A phenylalanine on a helix, with aliphatic side chains and a few charged residues nearby, marks this site on the target, a Nudix hydrolase domain-containing protein from Oomycota. Nothing here has been made or measured; structures and binding effects alike are predictions.

Target: MSLSAKEEVRLAVPVCIVDEDNNVIGKADRAVMRAFNLPHRASYIVIKNSSGKYYVQRRTLIKDYCPGMLDPMTGGVVQYGEPMNVSAEREAEEEMGVKNTPLRYLTTFYYGDDHSRVWGGLFDCTFDDPLVLQEDEVDEVLMMTADEILQRREEFTPDGICAFEKYLKFIEAER

Starting minibinder, 76 residues: MEEFTEEELEIVEELIEEFRERAEEKGRDPDEETIDVYKVNLGDGRTIFSVFFDDGKGVYAALYDDDKLTPIEVER

Structure prediction before any mutation:
Amino acid sequence: MSLSAKEEVRLAVPVCIVDEDNNVIGKADRAVMRAFNLPHRASYIVIKNSSGKYYVQRRTLIKDYCPGMLDPMTGGVVQYGEPMNVSAEREAEEEMGVKNTPLRYLTTFYYGDDHSRVWGGLFDCTFDDPLVLQEDEVDEVLMMTADEILQRREEFTPDGICAFEKYLKFIEAER
Amino acid sequence: MEEFTEEELEIVEELIEEFRERAEEKGRDPDEETIDVYKVNLGDGRTIFSVFFDDGKGVYAALYDDDKLTPIEVER
Repeated sequence: MSLSAKEEVRLAVPVCIVDEDNNVIGKADRAVMRAFNLPHRASYIVIKNSSGKYYVQRRTLIKDYCPGMLDPMTGGVVQYGEPMNVSAEREAEEEMGVKNTPLRYLTTFYYGDDHSRVWGGLFDCTFDDPLVLQEDEVDEVLMMTADEILQRREEFTPDGICAFEKYLKFIEAER
Repeated sequence: MEEFTEEELEIVEELIEEFRERAEEKGRDPDEETIDVYKVNLGDGRTIFSVFFDDGKGVYAALYDDDKLTPIEVER
């Protein structure tokens, strides 16, 4: 009864489209958002273990944005009508099997370049249980320290590494 | 909660007709499927309209700019 490989593409939910001030102005198919580089929202979740190492994912080659690159963030595009915190919880469970684990909201930030314009919600959590990876989203997971991530920054998604640097500033200020 | 103007409704009707033709080319029956239509006002006078099946398997988009509607091929 495993039908995943024979099923057609799963029902797509439109993504939330915003203006330059992060006000919702509409919804669009994800492919339309990418083709026009429309401003949208996404969750960005830093997942670490109790030893302080970070779960870094490698994006699969079928991803529409930054295929094959490393990402220090778990997360994804916010669906239309979906609160940011709900999106973060959904993505953490779907991509990495992280559930029943409080996500701490840290801040909202903007990232923009010629390929992506996004208002990000930044979260973190600590998770020590085995991961359950979404195979069509996540190719592998690496356990890395912050220094290892920063040393390999050119291998990472530009928005992900930007968000990770913001994260490091936040936790440094908490000391 | 998004409203379409009278002019926008005329655009939507045109898009749905073109979308119906594409659906028939792919062997789908547009009369048996729910079609969603969205718009995004870009803030500079341009609007993007998109039409797709609610199961996410077909999308047709067009840019509306200066009273002209330019179809855009979007692949999934």

Initially, binder Ile48, Leu63 and Ile72 gather around that phenylalanine, target Phe36. Each design mutates the incumbent, the best binder so far. Mutations are always in the binder, and the residues they touch are the target's.

## Design 1

The mutations are tyrosine 38 to isoleucine and valine 74 to isoleucine. Tyr38, on strand 1, has no lasting contact; Val74, in a loop, rests on target Ala31. Given both, the binder is predicted to bind better, and it becomes the incumbent.

The binder shifts, Ile38 meets target Ala28, and Ile74 covers Ala31, Val32 and Ala35. Both add nonpolar contact, so either could explain the gain.

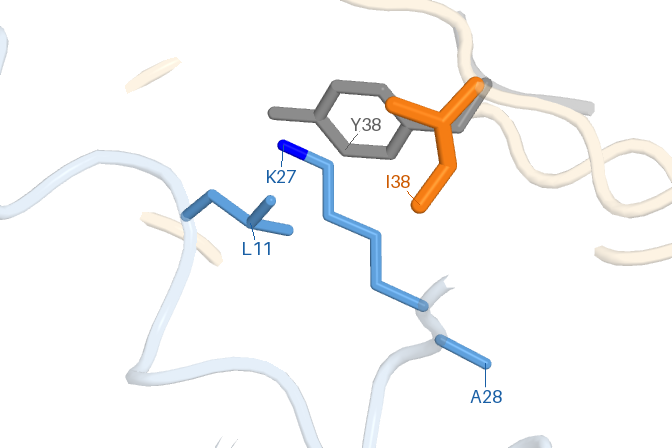
Tyrosine 38 to isoleucine, with the old side chain gray, the new one orange, and target Leu11, Lys27 and Ala28 blue. Throughout, dashed lines are the polar contacts of just the one model drawn; the discussion ignores those that don't recur across predictions.

## Design 2

This design takes aspartate 36 to serine, serine 50 to phenylalanine and arginine 76 to lysine. Asp36 has no steady partner, Ser50 grazes target Val32, and Arg76 forms a salt bridge with Asp29. The predicted binding outlook is very negative.

No reliable complex emerges. Phenylalanine may crowd the interface, or the shorter lysine may pair less well with Asp29.

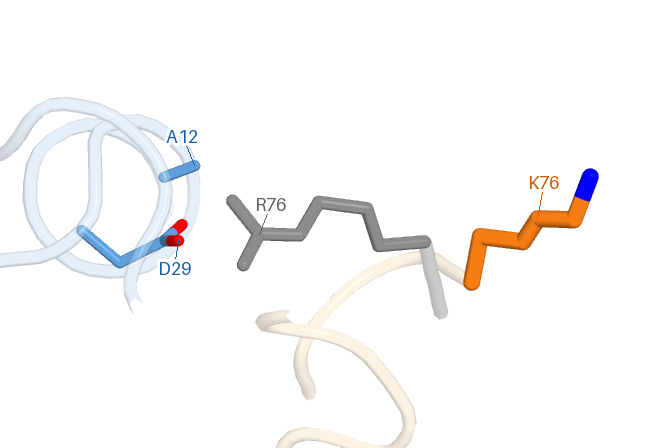
Arginine 76 to lysine, with target Ala12 and Asp29.

## Design 3

Leucine 42 to threonine alters a loop residue lying against target Leu38, and phenylalanine 53 to methionine one that brushes Arg10. With these applied, modelled binding is much reduced.

The binder's placement is uncertain. Threonine, shorter and more polar, may be a poor partner for a leucine.

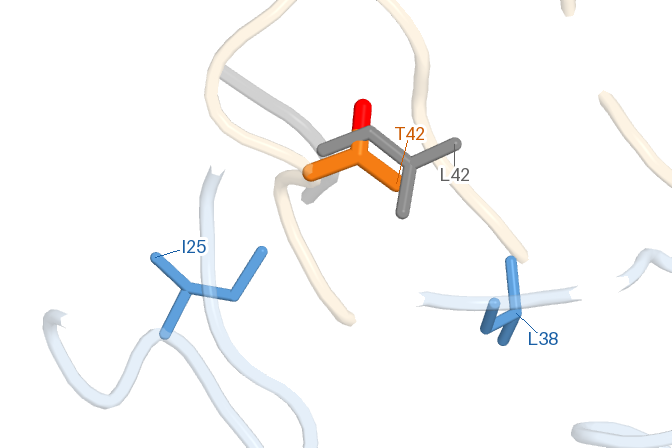
Leucine 42 to threonine, with target Ile25 and Leu38.

## Design 4

Binder Val40 sits against target Ile17 and Ile25, and Leu63, on strand 3, against Phe36. Changing valine 40 to methionine and leucine 63 to phenylalanine is expected to lower affinity sharply.

There is no dependable structure to inspect, but either larger side chain could overfill its space.

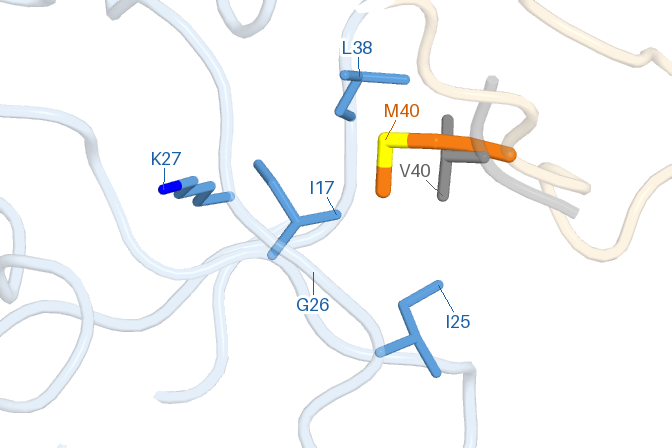
Valine 40 to methionine, with target Ile17, Ile25 and Leu38.

## Design 5

Next come asparagine 41 to phenylalanine and alanine 61 to glutamine. Asn41 skims target Ile25, while Ala61 nestles against Val32 and Phe36. After these mutations, the complex is predicted to form far less readily.

No clear arrangement is found. Long, polar glutamine plausibly fits badly where a methyl group faced nonpolar residues.

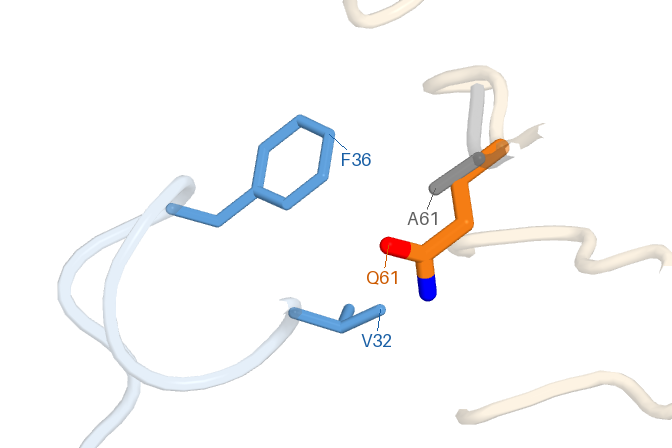
Alanine 61 to glutamine, with target Val32 and Phe36.

## Design 6

Lysine 39 to glutamine and phenylalanine 52 to isoleucine accompany arginine 76 to asparagine. Lys39 and Phe52 lightly touch target Lys27 and Arg10, respectively, and Arg76 pairs with Asp29. The variant shows greatly reduced predicted binding.

Its contacts cannot be trusted. Neutral asparagine cannot keep the salt bridge, which may contribute.

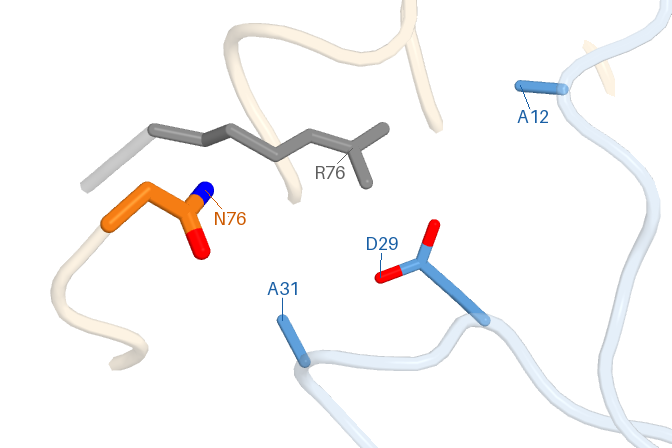
Arginine 76 to asparagine, with target Ala12, Asp29 and Ala31.

## Design 7

Here the mutations are valine 40 to isoleucine and phenylalanine 52 to serine. Val40 contacts target Ile17 and Ile25; Phe52, on strand 2, only grazes Arg10. Given this pair, the binder is expected to bind better, making it the new incumbent.

The binder repositions: Ile40 adds target Gly26, Ser52 brushes Asp29, and binder Val59 settles against Asp29 too. Isoleucine may fill more space while keeping valine's strand-friendly branching, though removing the ring could matter as much.

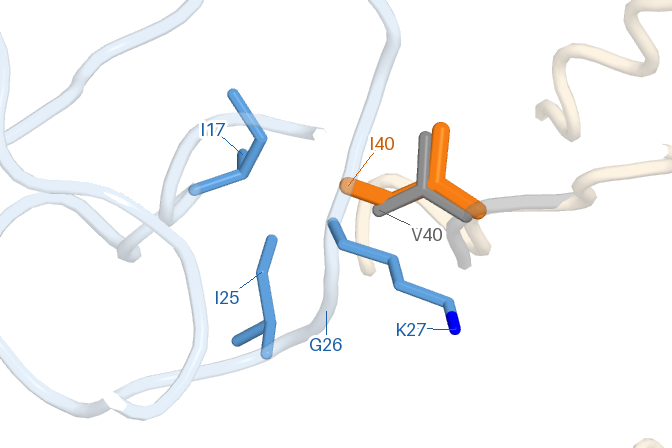
Valine 40 to isoleucine, with target Ile17, Ile25, Gly26 and Lys27.

## Design 8

Methionine 1 to histidine and proline 30 to valine change loop residues with no lasting hold on the target. The computed outlook for binding is negative.

The binder shifts, but neither new residue finds a partner, so the contacts leave this unexplained.

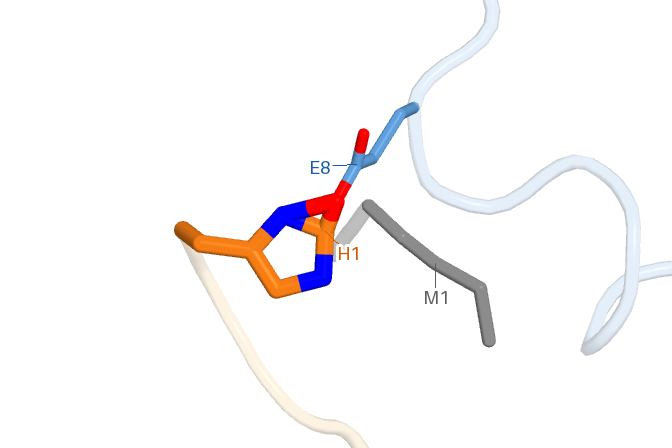
Methionine 1 to histidine, with target Glu8.

## Design 9

Binder Asp36 has no steady contact, and Leu63 leans on target Phe36. Changing aspartate 36 to glutamate and leucine 63 to valine is expected to lower affinity greatly.

Glu36 gains a salt bridge to target Lys27 and Val63 still meets Phe36, but the binder moves and its Ile40 loses Ile25. The new charge pair may not repay the lost nonpolar contact.

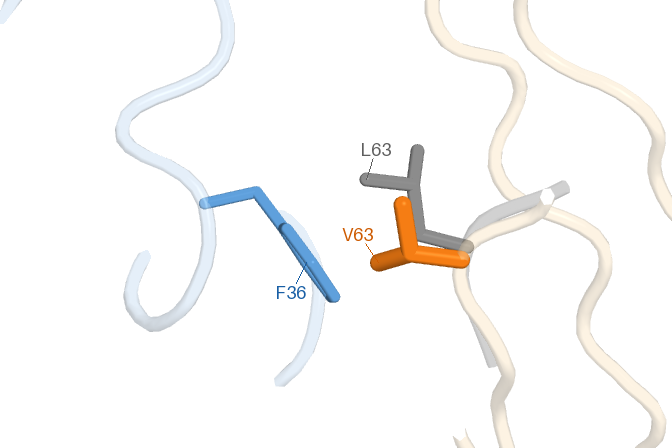
Leucine 63 to valine, with target Phe36.

## Design 10

This design combines valine 59 to isoleucine, alanine 61 to tyrosine and isoleucine 72 to valine. Val59 adjoins target Asp29, Ala61 now just reaches Val32, and Ile72 contacts Phe36. So mutated, the binder is predicted to form its complex far less readily.

No convincing placement results. As with glutamine earlier, position 61 may lack room for a large side chain.

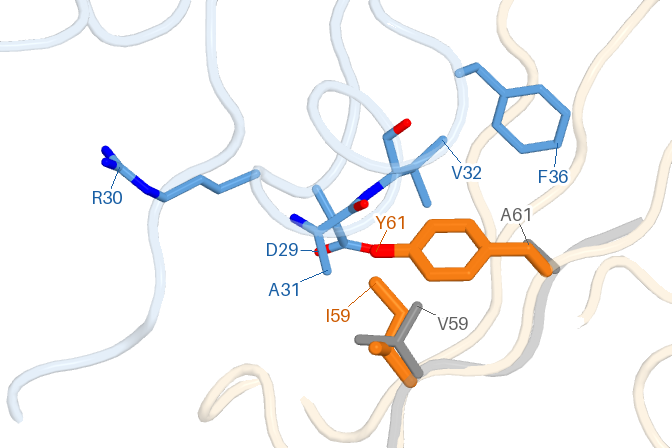
Alanine 61 to tyrosine and valine 59 to isoleucine, with target Asp29, Val32 and Phe36.

## Design 11

The mutations are threonine 5 to aspartate, asparagine 41 to aspartate and isoleucine 72 to threonine. Thr5 has no steady partner, Asn41 skims target Ile25, and Ile72, on strand 4, rests on Phe36. Given all three, the binder is predicted to bind better, and it takes over as incumbent.

Asp5 and Asp41 behave like their predecessors, while Thr72 only brushes Phe36. Elsewhere, binder Leu42 regains target Leu38 and Arg76 lies against Ala31. These indirect gains may explain the result, but no single mutation can claim them.

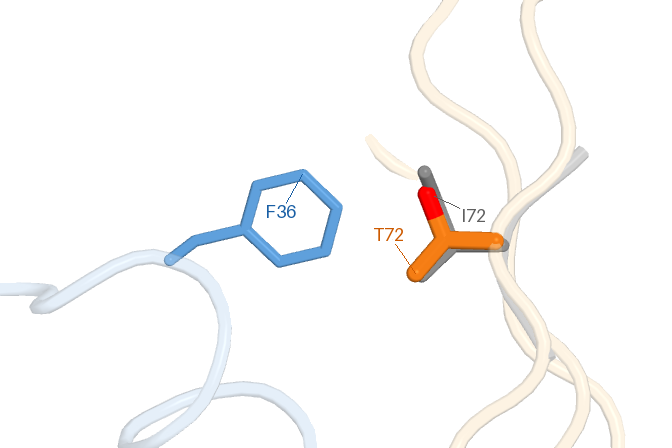
Isoleucine 72 to threonine, with target Phe36.

## Design 12

Isoleucine 11 to valine and glutamate 24 to lysine, both on helix 1 without steady contacts, join leucine 63 to phenylalanine. Leu63 now only grazes target Phe36. The variant shows much weaker computed binding.

The helix residues remain unengaged. In a shifted complex, binder Phe63 and Ala61 press on Phe36 and binder Asp36 meets Arg10, but binder Asp54 loses Leu11. Bulk near Phe36 may lever that loop away.

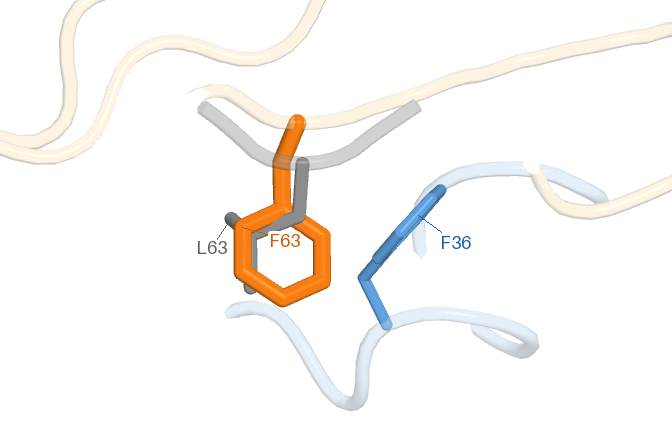
Leucine 63 to phenylalanine, with target Phe36.

## Design 13

Isoleucine 38 to lysine comes with leucine 63 to methionine. Ile38 by now lies against target Pro14 and Lys27, and Leu63 skims Phe36. Given these, the binder is expected to bind far worse.

Lys38 forms a salt bridge with target Asp29, and binder Met63 and Ala61 engage Phe36, yet Asp54 again loses Leu11. That loss, or giving up the nonpolar isoleucine, probably outweighs the additions.

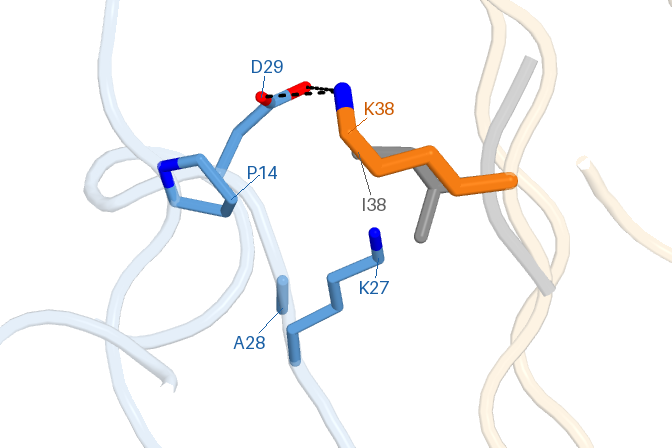
Isoleucine 38 to lysine, with target Pro14, Lys27, Ala28 and Asp29.

## Design 14

This pair is lysine 26 to arginine and glycine 56 to serine. Lys26 has no lasting contact; Gly56, in a loop, brushes target Ala12 and Asp29. The predicted binding outlook is negative.

Neither new residue holds the target. As the binder shifts, its Asp54 loses both Leu11 and a backbone hydrogen bond to Ala12, and its Arg76 leaves Ala31. The loop may need glycine's backbone freedom.

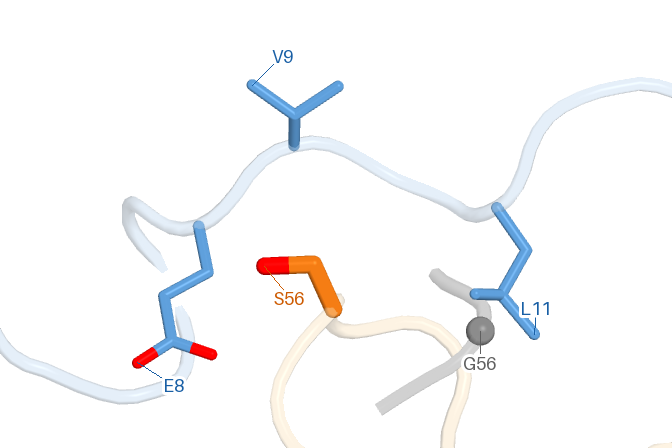
Glycine 56 to serine, with target Glu8, Val9 and Leu11.

## Design 15

Proline 30 to valine and leucine 63 to phenylalanine now appear together. Pro30 has no steady partner, and Leu63 lightly touches target Phe36. With both applied, modelled binding is much reduced.

Val30 stays unengaged and Phe63 sits against Phe36, but binder Asp54 loses its hydrogen bond to Ala12, and Arg76 loses Ala31. Again, enlarging position 63 seems to cost contacts elsewhere, though losing proline may contribute.

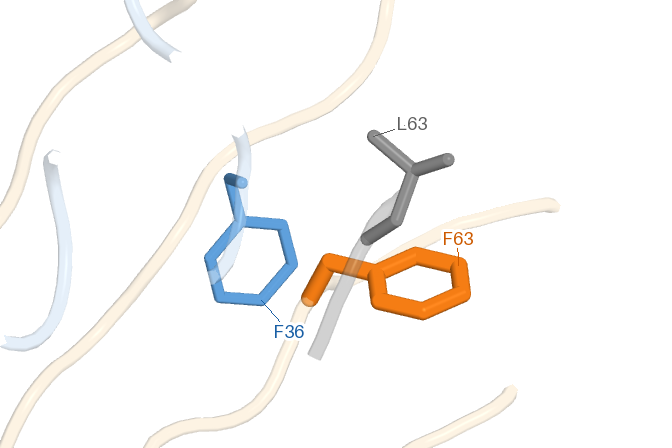
Leucine 63 to phenylalanine, beside target Phe36.

## Design 16

Three loop residues change: leucine 42 to phenylalanine, aspartate 54 to asparagine and glycine 56 to glutamine. Leu42 contacts target Leu38, Asp54 holds Leu11 and Ala12, and Gly56 grazes Ala12 and Asp29. Together these mutations are expected to lower affinity steeply.

The binder has no well-defined position. Crowding at target Leu38 or a distorted glycine loop could be responsible.

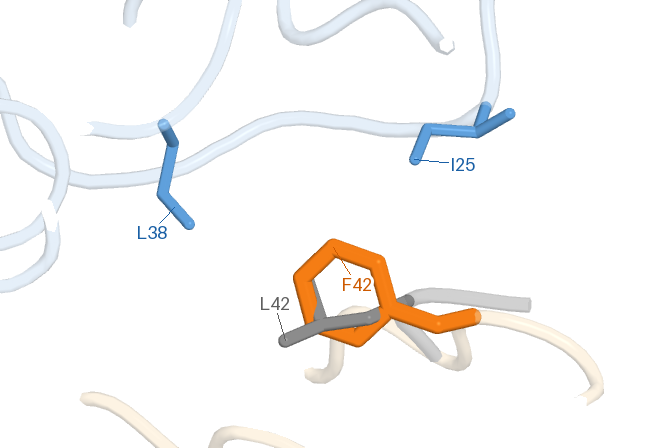
Leucine 42 to phenylalanine, with target Ile25 and Leu38.

## Design 17

The mutations are isoleucine 38 to aspartate, isoleucine 40 to glutamine and isoleucine 74 to valine. Ile38 touches target Pro14 and Lys27; Ile40 touches Ile17, Ile25 and Gly26; Ile74 touches Ala31, Val32 and Ala35. After these changes, the complex is predicted to form far less readily.

No trustworthy arrangement appears. Two polar replacements and a shortened side chain probably remove too much nonpolar contact.

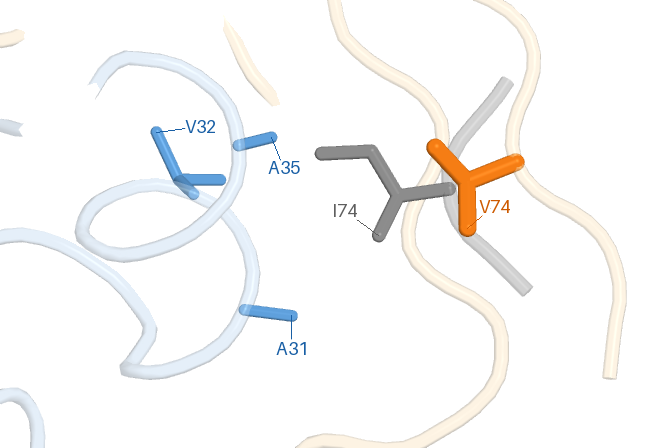
Isoleucine 74 to valine, with target Ala31, Val32 and Ala35.

## What the predictions favor

Design 11 is the best overall, predicted to bind far better than the start. It carries the mutations of designs 1, 7 and 11.

Final binder: MEEFDEEELEIVEELIEEFRERAEEKGRDPDEETIDVIKIDLGDGRTIFSVSFDDGKGVYAALYDDDKLTPTEIER

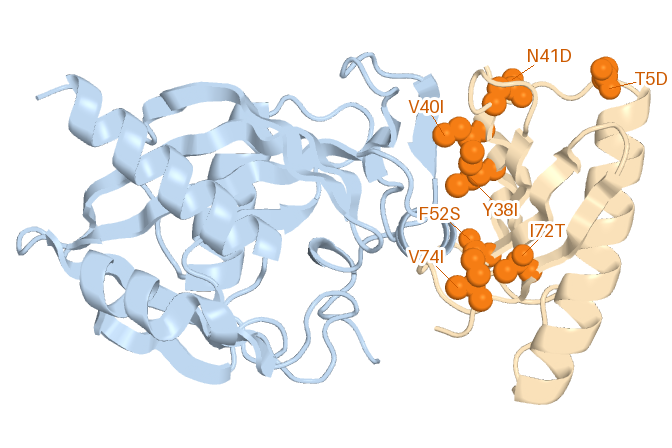
The final complex, with the target pale blue, the binder pale orange, and side chains that differ from the start as orange spheres.

The interface is confidently modelled, although every mutation came in company, so lessons about single positions are inferences. The predictions favor medium-sized aliphatic side chains spread across the site: binder Ile38 on target Pro14 and Lys27, Ile40 on Ile17, Ile25 and Gly26, Leu42 on Leu38, Ile48 on Phe36 and Leu38, and Ile74 along Ala31, Val32 and Ala35. Binder Val59 and Arg76 add contacts with target Asp29 and Ala31, respectively.

They also favor keeping the binder's Gly56 and the nearby Asp54, which rests on target Leu11 and bonds backbone to backbone with Ala12. They disfavor polar residues at binder positions 38, 40 and 42, bulk at 61, and replacing Leu63 with valine, methionine or phenylalanine. Neither an added salt bridge nor closer contact with target Phe36 improves predicted binding in designs that loosen their hold elsewhere.